Engineer: A tryptophan sits on one strand of our target, a bacterial DUF4468 domain-containing protein. What would an 86-residue minibinder need to bind near it?

The target sequence: MLALVGIAAIVVGQTNEIAAIDALVESANKFSESNPKAKKMVMLQQGQWVKMLTDSDHLDGDQMAKEDVEAVVFAWARGGRTELVNFSYPSQSGDSFVYLTTIYRADRSLAFAEYHYSGFSPMEGRVTRKNYYGPDGGVLKSTTSWTDLDGKKLPASVIRENSSWIAELFFDMPAYPNIRMAPYVDLLAQ

The starting binder: EEYYSVRYTDFLANLVDFILDDDDDDDDDDLRDFARFLAEMAIELYERDQNDDDLERLIQRAISKFIERGFDDLAAELMALLERSR

A model of the two together, with the target as the first chain:
């Protein structure tokens, strides 16, 4: 009796938290899409995090390579706290897009991460991984989808051939458990 | 570590779910090759960390899916793996 009640309460609690995270994600995405001028921008250049100058500071992939830009971060804040962060690697050729979107709760804990690859090379397709995190850092739910650029499921052989390097690519992208741990967080507040 | 990383265990669990349930576009030989790939990765990871409860759950789930698809030899390999570690 008590064990069955405990298991049911755990399942209900996780379902409620996933729904709350979905609502937060929807709200954060709507805010960032509606407020492009509220975007804060930083970049990792020659091993140092620096603030990007203005929204008109347009660096394409060739310019980013010439200036040793290793990563770009866009972020949006509400209530004085960073809520949505997009971390991306520059694309040398423009043939691929690789990014991590992380969304933080009001208490600054990580709620959600979306890892993304799309492009023609080395694989023609799109991989999207979504992780849902509890307040203690436990993964409540994760999904990974593999599609072509039209949204159709990729063949199993293509997924097999590419799964190791995609996993390694996503493995290295920084989903901080609390936004205060991000090395660029103070730059975002300026 | 300073940030959460994507664990291979969680990634493999997603592949089991995404590929093995109802992929009508793949032939049986391709699905069997994929199942062998999953089994080999699971064995390698489990031999390095036999205390990973999430990986054990993945292996048990893969066994169930392999039996449903008729990959009984691969399911038997994974079952033997779990028995050796207990």
């Amino acid at each position: 009796m008590l064990a069955l009640v405990g298991i049911a309460a755990i399942v209900v609690g996780q379902t409620n938290e996933i729904a709350a995270i979905d609502a937060l994600v929807e709200s954060a995405n709507k805010f960032s899409e509606s407020n492009p001028k509220a975007k804060k921008m930083v970049m990792l250049q020659q091993g140092q995090w620096v603030k990007m100058l203005t929204d008109s500071d347009h660096l394409d992939g060739d310019q980013m390579a010439k200036e040793d830009v290793e990563a770009v971060v866009f972020a949006w804040a509400r209530g004085g706290r960073t809520e949505l962060v997009n971390f991306s690697y520059p694309s040398q050729s423009g043939d691929s897009f690789v990014y991590l979107t992380t969304i933080y709760r009001a208490d600054r804990s990580l709620a959600f991460a979306e890892y993304h690859y799309s492009g023609f090379s080395p694989m023609e397709g799109r991989v999207t991984r979504k992780n849902y995190y509890g307040p203690d850092g436990g993964v409540l739910k994760s999904t990974t989808s593999w599609t072509d650029l039209d949204g159709k499921k990729l063949p199993a052989s293509v997924i097999r051939e590419n799964s190791s390097w995609i996993a390694e690519l996503f493995f290295d992208m920084p989903a901080y458990p609390n936004i205060r741990m991000a090395p660029y967080v103070d730059l975002l507040a300026q | 570590e300073e940030y959460y990383s994507v664990r291979y265990t969680d990634f493999l669990a997603n592949l089991v779910d995404f590929i093995l349930d109802d992929d009508d576009d793949d032939d049986d030989d391709d699905l069997r090759d994929f199942a062998r790939f999953l089994a080999e990765m699971a064995i390698e990871l489990y031999e390095r960390d036999q205390n990973d409860d999430d990986l054990e759950r993945l292996i048990q789930r893969a066994i169930s899916k392999f039996i449903e698809r008729g990959f009984d030899d691969l399911a038997a390999e994974l079952m033997a793996l779990l028995e050796r570690s207990r």

Analyst: Every structure and outcome here is a computed prediction, with nothing measured at the bench. Each step alters the incumbent, the best design so far. The starting binder has no reliable placement on the target.

Engineer: Take L15N, in the binder's first helix.

Analyst: With the binder unplaced, L15 has no known partners. The model finds the variant less likely to bind. It too is unplaced, so contacts can't explain the drop.

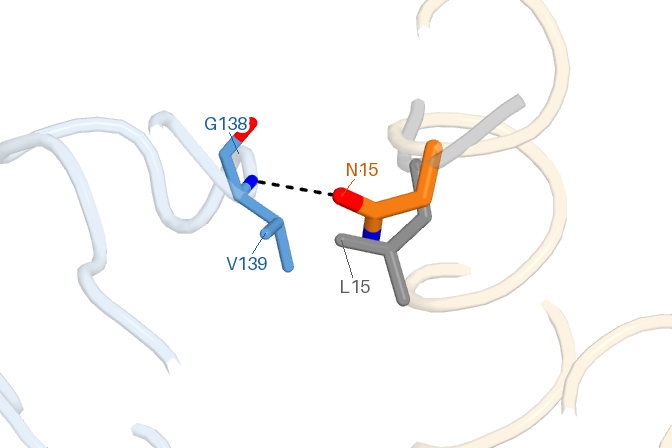
L15N near target G138 and V139, with the old binder laid onto the new pose; old side chains are gray, new ones orange and target residues blue. In every panel, a dashed line is a polar contact in that particular model; the text counts only contacts that most of the models share.

Engineer: What about F11W, a turn earlier, where the partners are equally unknown?

Analyst: The design is far more likely to bind, by the model, and becomes the incumbent. It now has a defined pose, with W11 nestled among the target's R129, T144, W146, I166, A167, F170 and F171 and hydrogen-bonded to S163. The indole probably suits this largely hydrophobic pocket because it is broader than a phenyl ring and carries an NH donor.

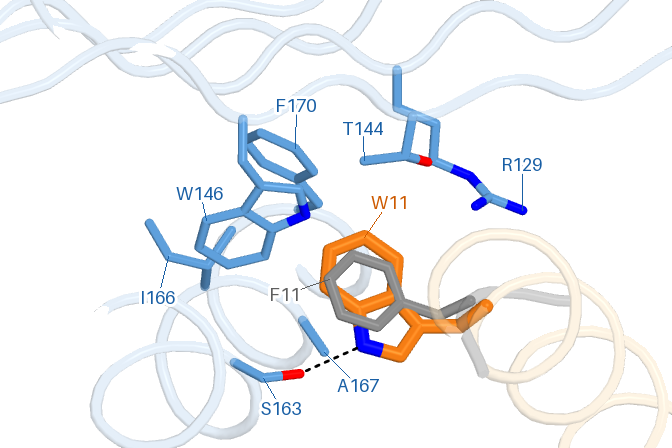
F11W with target R129, T144, W146, S163, I166, A167 and F170.

Engineer: D30, in the second helix, grazes target A156 and S157. How does D30E fare?

Analyst: It is much less likely to bind in the prediction. E30 only brushes S157. Elsewhere, binder Y3 and V6 gain target Y176 and F170, while W11 loses F171 and binder F37 loses S163. The longer side chain may shift the whole binder in its seat.

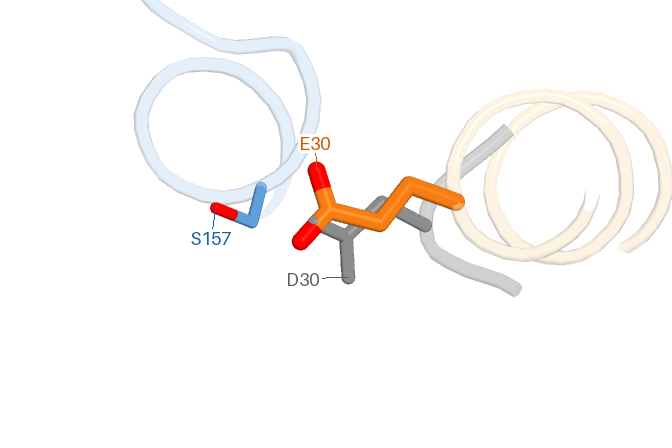
D30E with target S157.

Engineer: And L15V, I19F and D22Y together?

Analyst: In the incumbent, L15 rests on target W146, I19 lies against A156 and I159, and D22, in a loop, forms a salt bridge with K153. The predicted chance of binding falls sharply, and the pose becomes uncertain. A smaller residue at 15, a bulkier one at 19 or the lost charge could each be responsible.

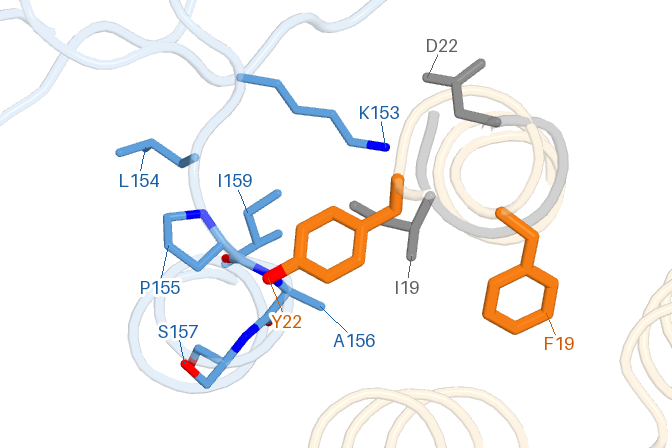
D22Y and I19F, with the variant laid onto the earlier pose, beside target K153, L154, P155, A156, S157 and I159.

Engineer: What happens with D10L, F18Y and M79E?

Analyst: D10 skims target R129, V139 and S142. F18 lies against S145, W146, K153 and I159, with a backbone hydrogen bond to K153. M79, in the fourth helix, has no lasting partner on the target.

The model rates this variant more likely to bind, so all three carry forward. L10 settles against V139 and S142, and Y18 keeps the old contacts while adding a hydrogen bond to the W146 backbone. E79 stays clear, and binder I19 loses A156. Better hydrophobic contact and the new hydroxyl are both plausible causes, but neither is isolated.

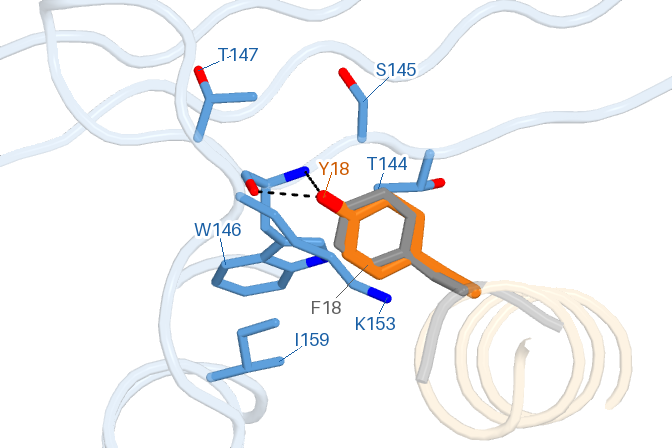
F18Y with target T144, S145, W146, T147, K153 and I159.

Engineer: D28, in the second helix, makes no regular contact with the target. Does D28Q matter?

Analyst: Binding is about as likely as before, by the model, and the incumbent stays. Q28 also stays off the target, so the charge here seems dispensable.

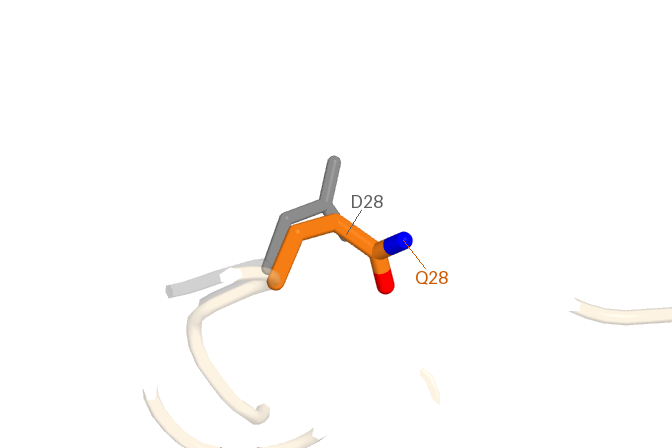
D28Q, with no target residue close enough to draw.

Engineer: L10 now touches target V139 and S142. What about L10I?

Analyst: The prediction hardly moves, and leucine is kept. I10 holds V139 without S142, which suggests this spot accepts either branching pattern.

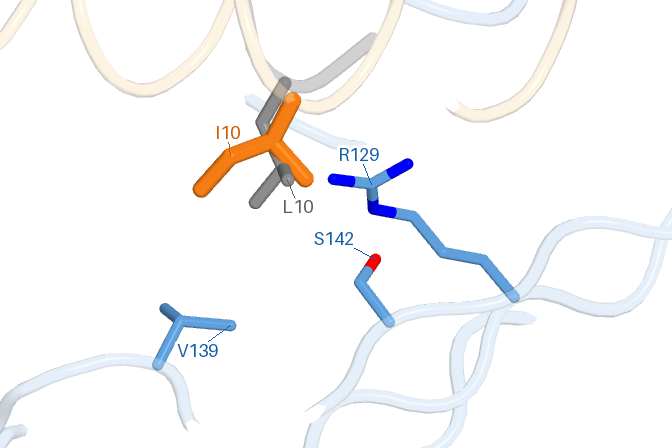
L10I with target R129, V139 and S142.

Engineer: And I19V, where the isoleucine leans on target I159?

Analyst: That design is more likely to bind, according to the model, and takes over as incumbent. V19 touches the same I159. One carbon fewer may ease the fit, though the contacts don't show why it helps.

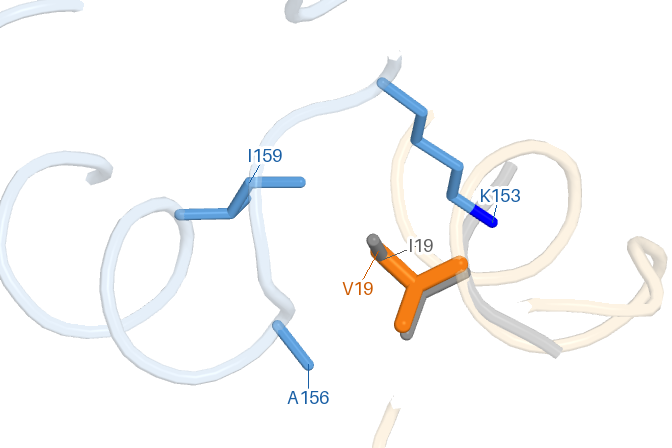
I19V with target K153, A156 and I159.

Engineer: How about R7Y, V19T and D26T at once?

Analyst: R7 lies along target F171, and V19 meets I159. D26, in the loop, sits against P155 and A156 and hydrogen-bonds to the A156 backbone.

Modelled binding becomes far less likely. Y7 contacts A167 and F171 and hydrogen-bonds to their backbone, but binder Y8 and W11 both lose F171. T19 only grazes K153, A156 and I159, and T26 just brushes A156, without the hydrogen bond. The new bonds apparently can't offset these losses, though no single substitution can be blamed.

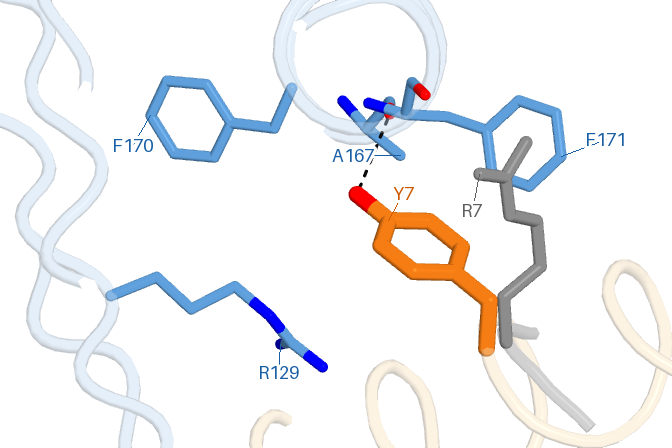
R7Y with target R129, A167, F170 and F171.

Engineer: F34, in the second helix, covers target A156, I159 and R160. What does F34L do?

Analyst: By the model, it leaves the design much less likely to bind. L34 reaches the same residues, so the partners alone don't explain it. A flat ring may cover this patch more fully, or support the binder's own fold better.

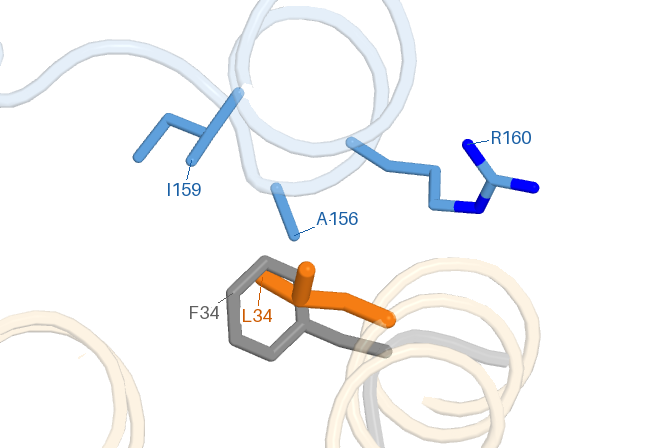
F34L with target A156, I159 and R160.

Engineer: Suppose L15, which rests on target W146, takes the substitution L15I.

Analyst: The likelihood of binding drops steeply in the model, and the binder can no longer be placed reliably. The two residues are isomers, so shape is the likely issue: isoleucine branches closer to the backbone, which may spoil the fit or strain the helix.

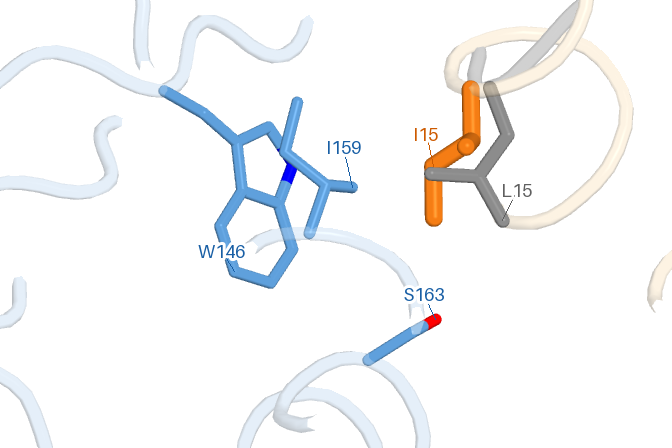
L15I with target W146, I159 and S163.

Engineer: And D22E with L31F and F37L?

Analyst: D22 now only skims target K153. In the second helix, L31 brushes A156, and F37 lies against R160 and S163. This combination is predicted to be far less likely to bind, and its pose is unresolved. Adding a ring at 31 or removing one at 37 could disturb that helix, but the three effects can't be separated.

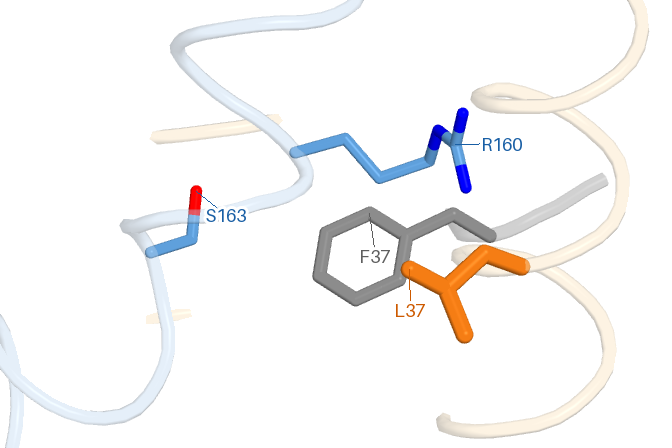
F37L with target R160 and S163.

Engineer: What about R7N alone, given that R7 contacts target F171?

Analyst: The model sees it as roughly equally likely to bind, so R7 remains. N7 leaves F171 and lightly touches R129, while binder Y3 picks up target P174 and Y176, and Y4 picks up L110. Either those gains compensate or the arginine contributes little.

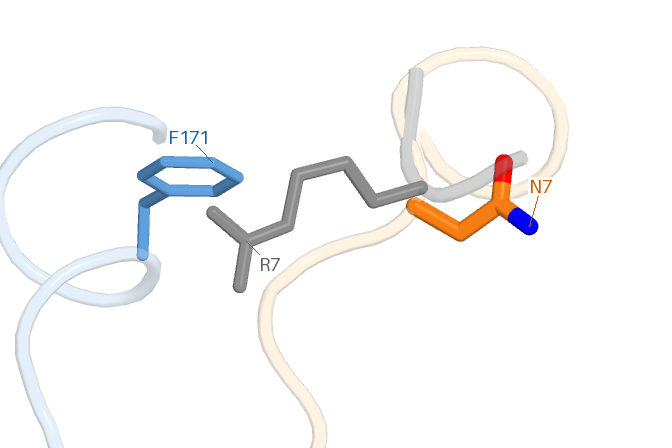
R7N with target F171.

Engineer: How does L15M compare with the leucine against target W146?

Analyst: It comes out far less likely to bind, by the model. M15 loses W146 and only grazes I159 and S163. Since isoleucine also falls short, hydrophobicity alone seems insufficient, and leucine's particular shape probably matters.

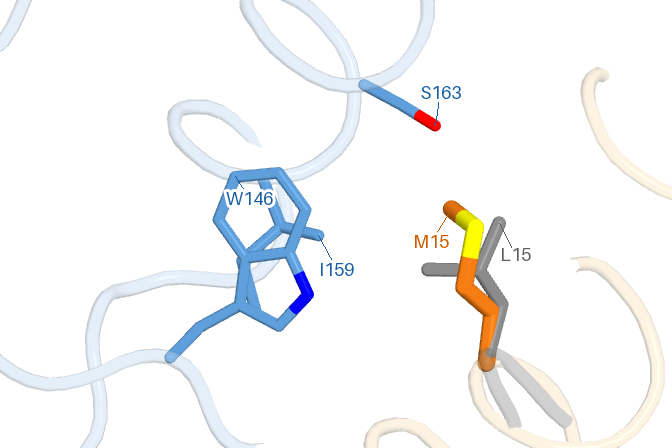
L15M with target W146, I159 and S163.

Engineer: V6, in the first helix, has no consistent target contact in the incumbent. And with V6M?

Analyst: Predicted binding is essentially unchanged, and valine stays. Even the longer methionine finds no stable partner, which probably explains the indifference.

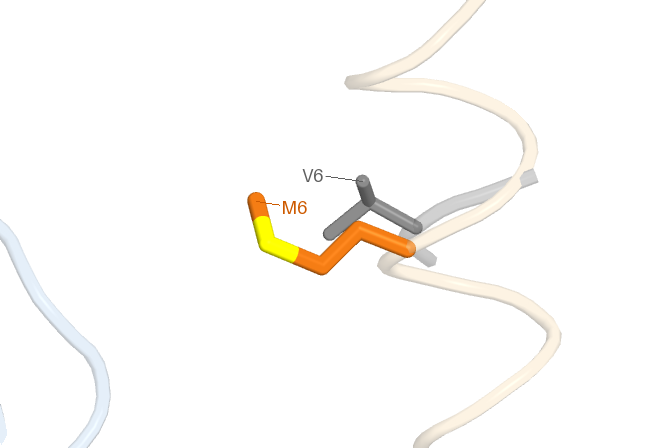
V6M, with no target residue close enough to draw.

Engineer: W11 fills the pocket by target W146 and hydrogen-bonds to S163. What does W11Y give?

Analyst: A design much less likely to bind, in the model's estimate. Y11 keeps R129, A167 and F171, touches S163 and hydrogen-bonds to its backbone, but loses T144, W146, I166 and F170. Like the original phenylalanine, a single ring seems too small for the pocket, even with a donor attached.

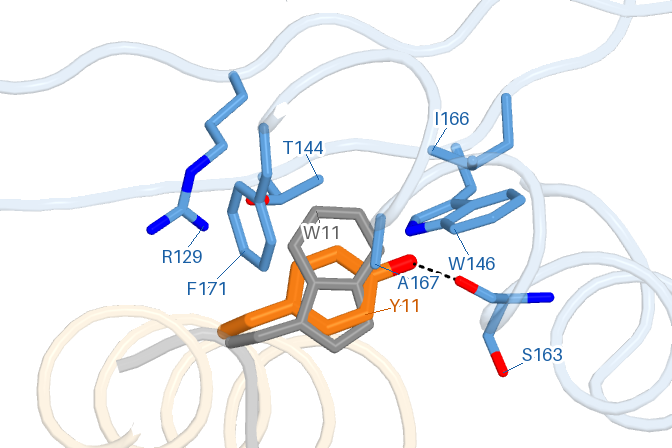
W11Y with target R129, T144, W146, S163, I166, A167 and F171.

Engineer: And Q50P, at a loop residue that doesn't engage the target?

Analyst: It is neither more nor less likely to bind to any real degree, by the model, and isn't adopted. P50 is also out of contact, and the loop appears to tolerate its rigidity.

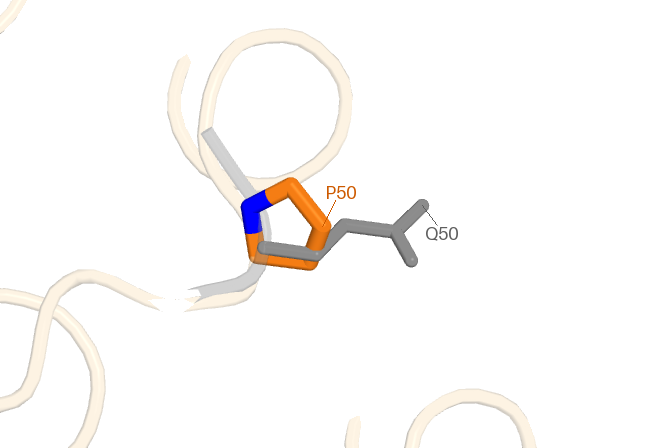
Q50P, with no target residue close enough to draw.

Engineer: E56, in the third helix, also lacks a regular target partner. What about E56I?

Analyst: The computed odds of binding stay about level, and the incumbent stands. I56 finds no partner either, so the added hydrophobicity presumably has nothing on the target to cover.

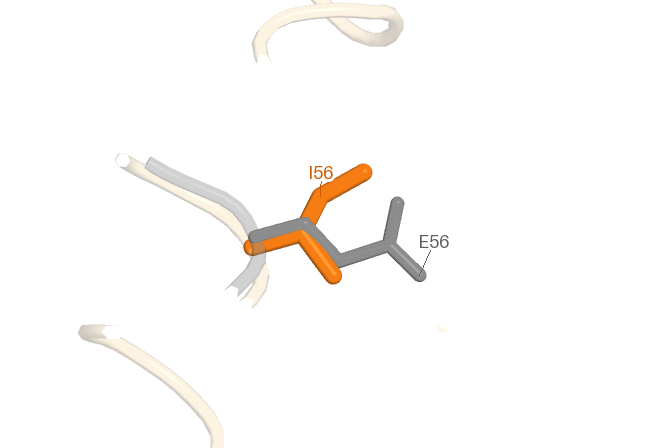
E56I, with no target residue close enough to draw.

Engineer: Which design is best overall?

Analyst: The one carrying D10L, F11W, F18Y, I19V and M79E. By the model, it is far more likely to bind than the start, and its interface is predicted with confidence.

Its sequence: EEYYSVRYTLWLANLVDYVLDDDDDDDDDDLRDFARFLAEMAIELYERDQNDDDLERLIQRAISKFIERGFDDLAAELEALLERSR

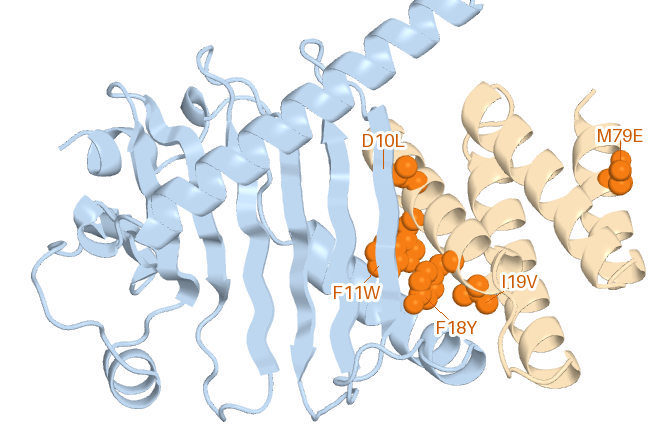
The whole final complex, with the target pale blue, the binder pale orange and side chains that differ from the start as orange spheres.

Engineer: So what does this target want from a binder?

Analyst: The predictions favor a first helix with tryptophan at 11, filling the pocket lined by target W146, I166 and F170, leucine at 15 against W146, and a compact valine at 19 against I159. Leucine or isoleucine serves at 10, and Y18 reaches the W146 backbone, though its benefit is seen only in combination. Binder N14 hydrogen-bonds to target R129, S142 and T144, and Y8 meets A167 and F171, but neither is varied.

In the loop, binder D24 pairs with target K153 and D26 bonds to the A156 backbone. The second helix brings D33, F34 and F37 against R160, and the model prefers phenylalanine at 34 and the short aspartate at 30.

Avoid smaller rings at 11 and seemingly conservative swaps at 15, 30 and 34, all of which carry large predicted costs. The substitutions at 6, 28, 50 and 56, away from the interface, make little predicted difference.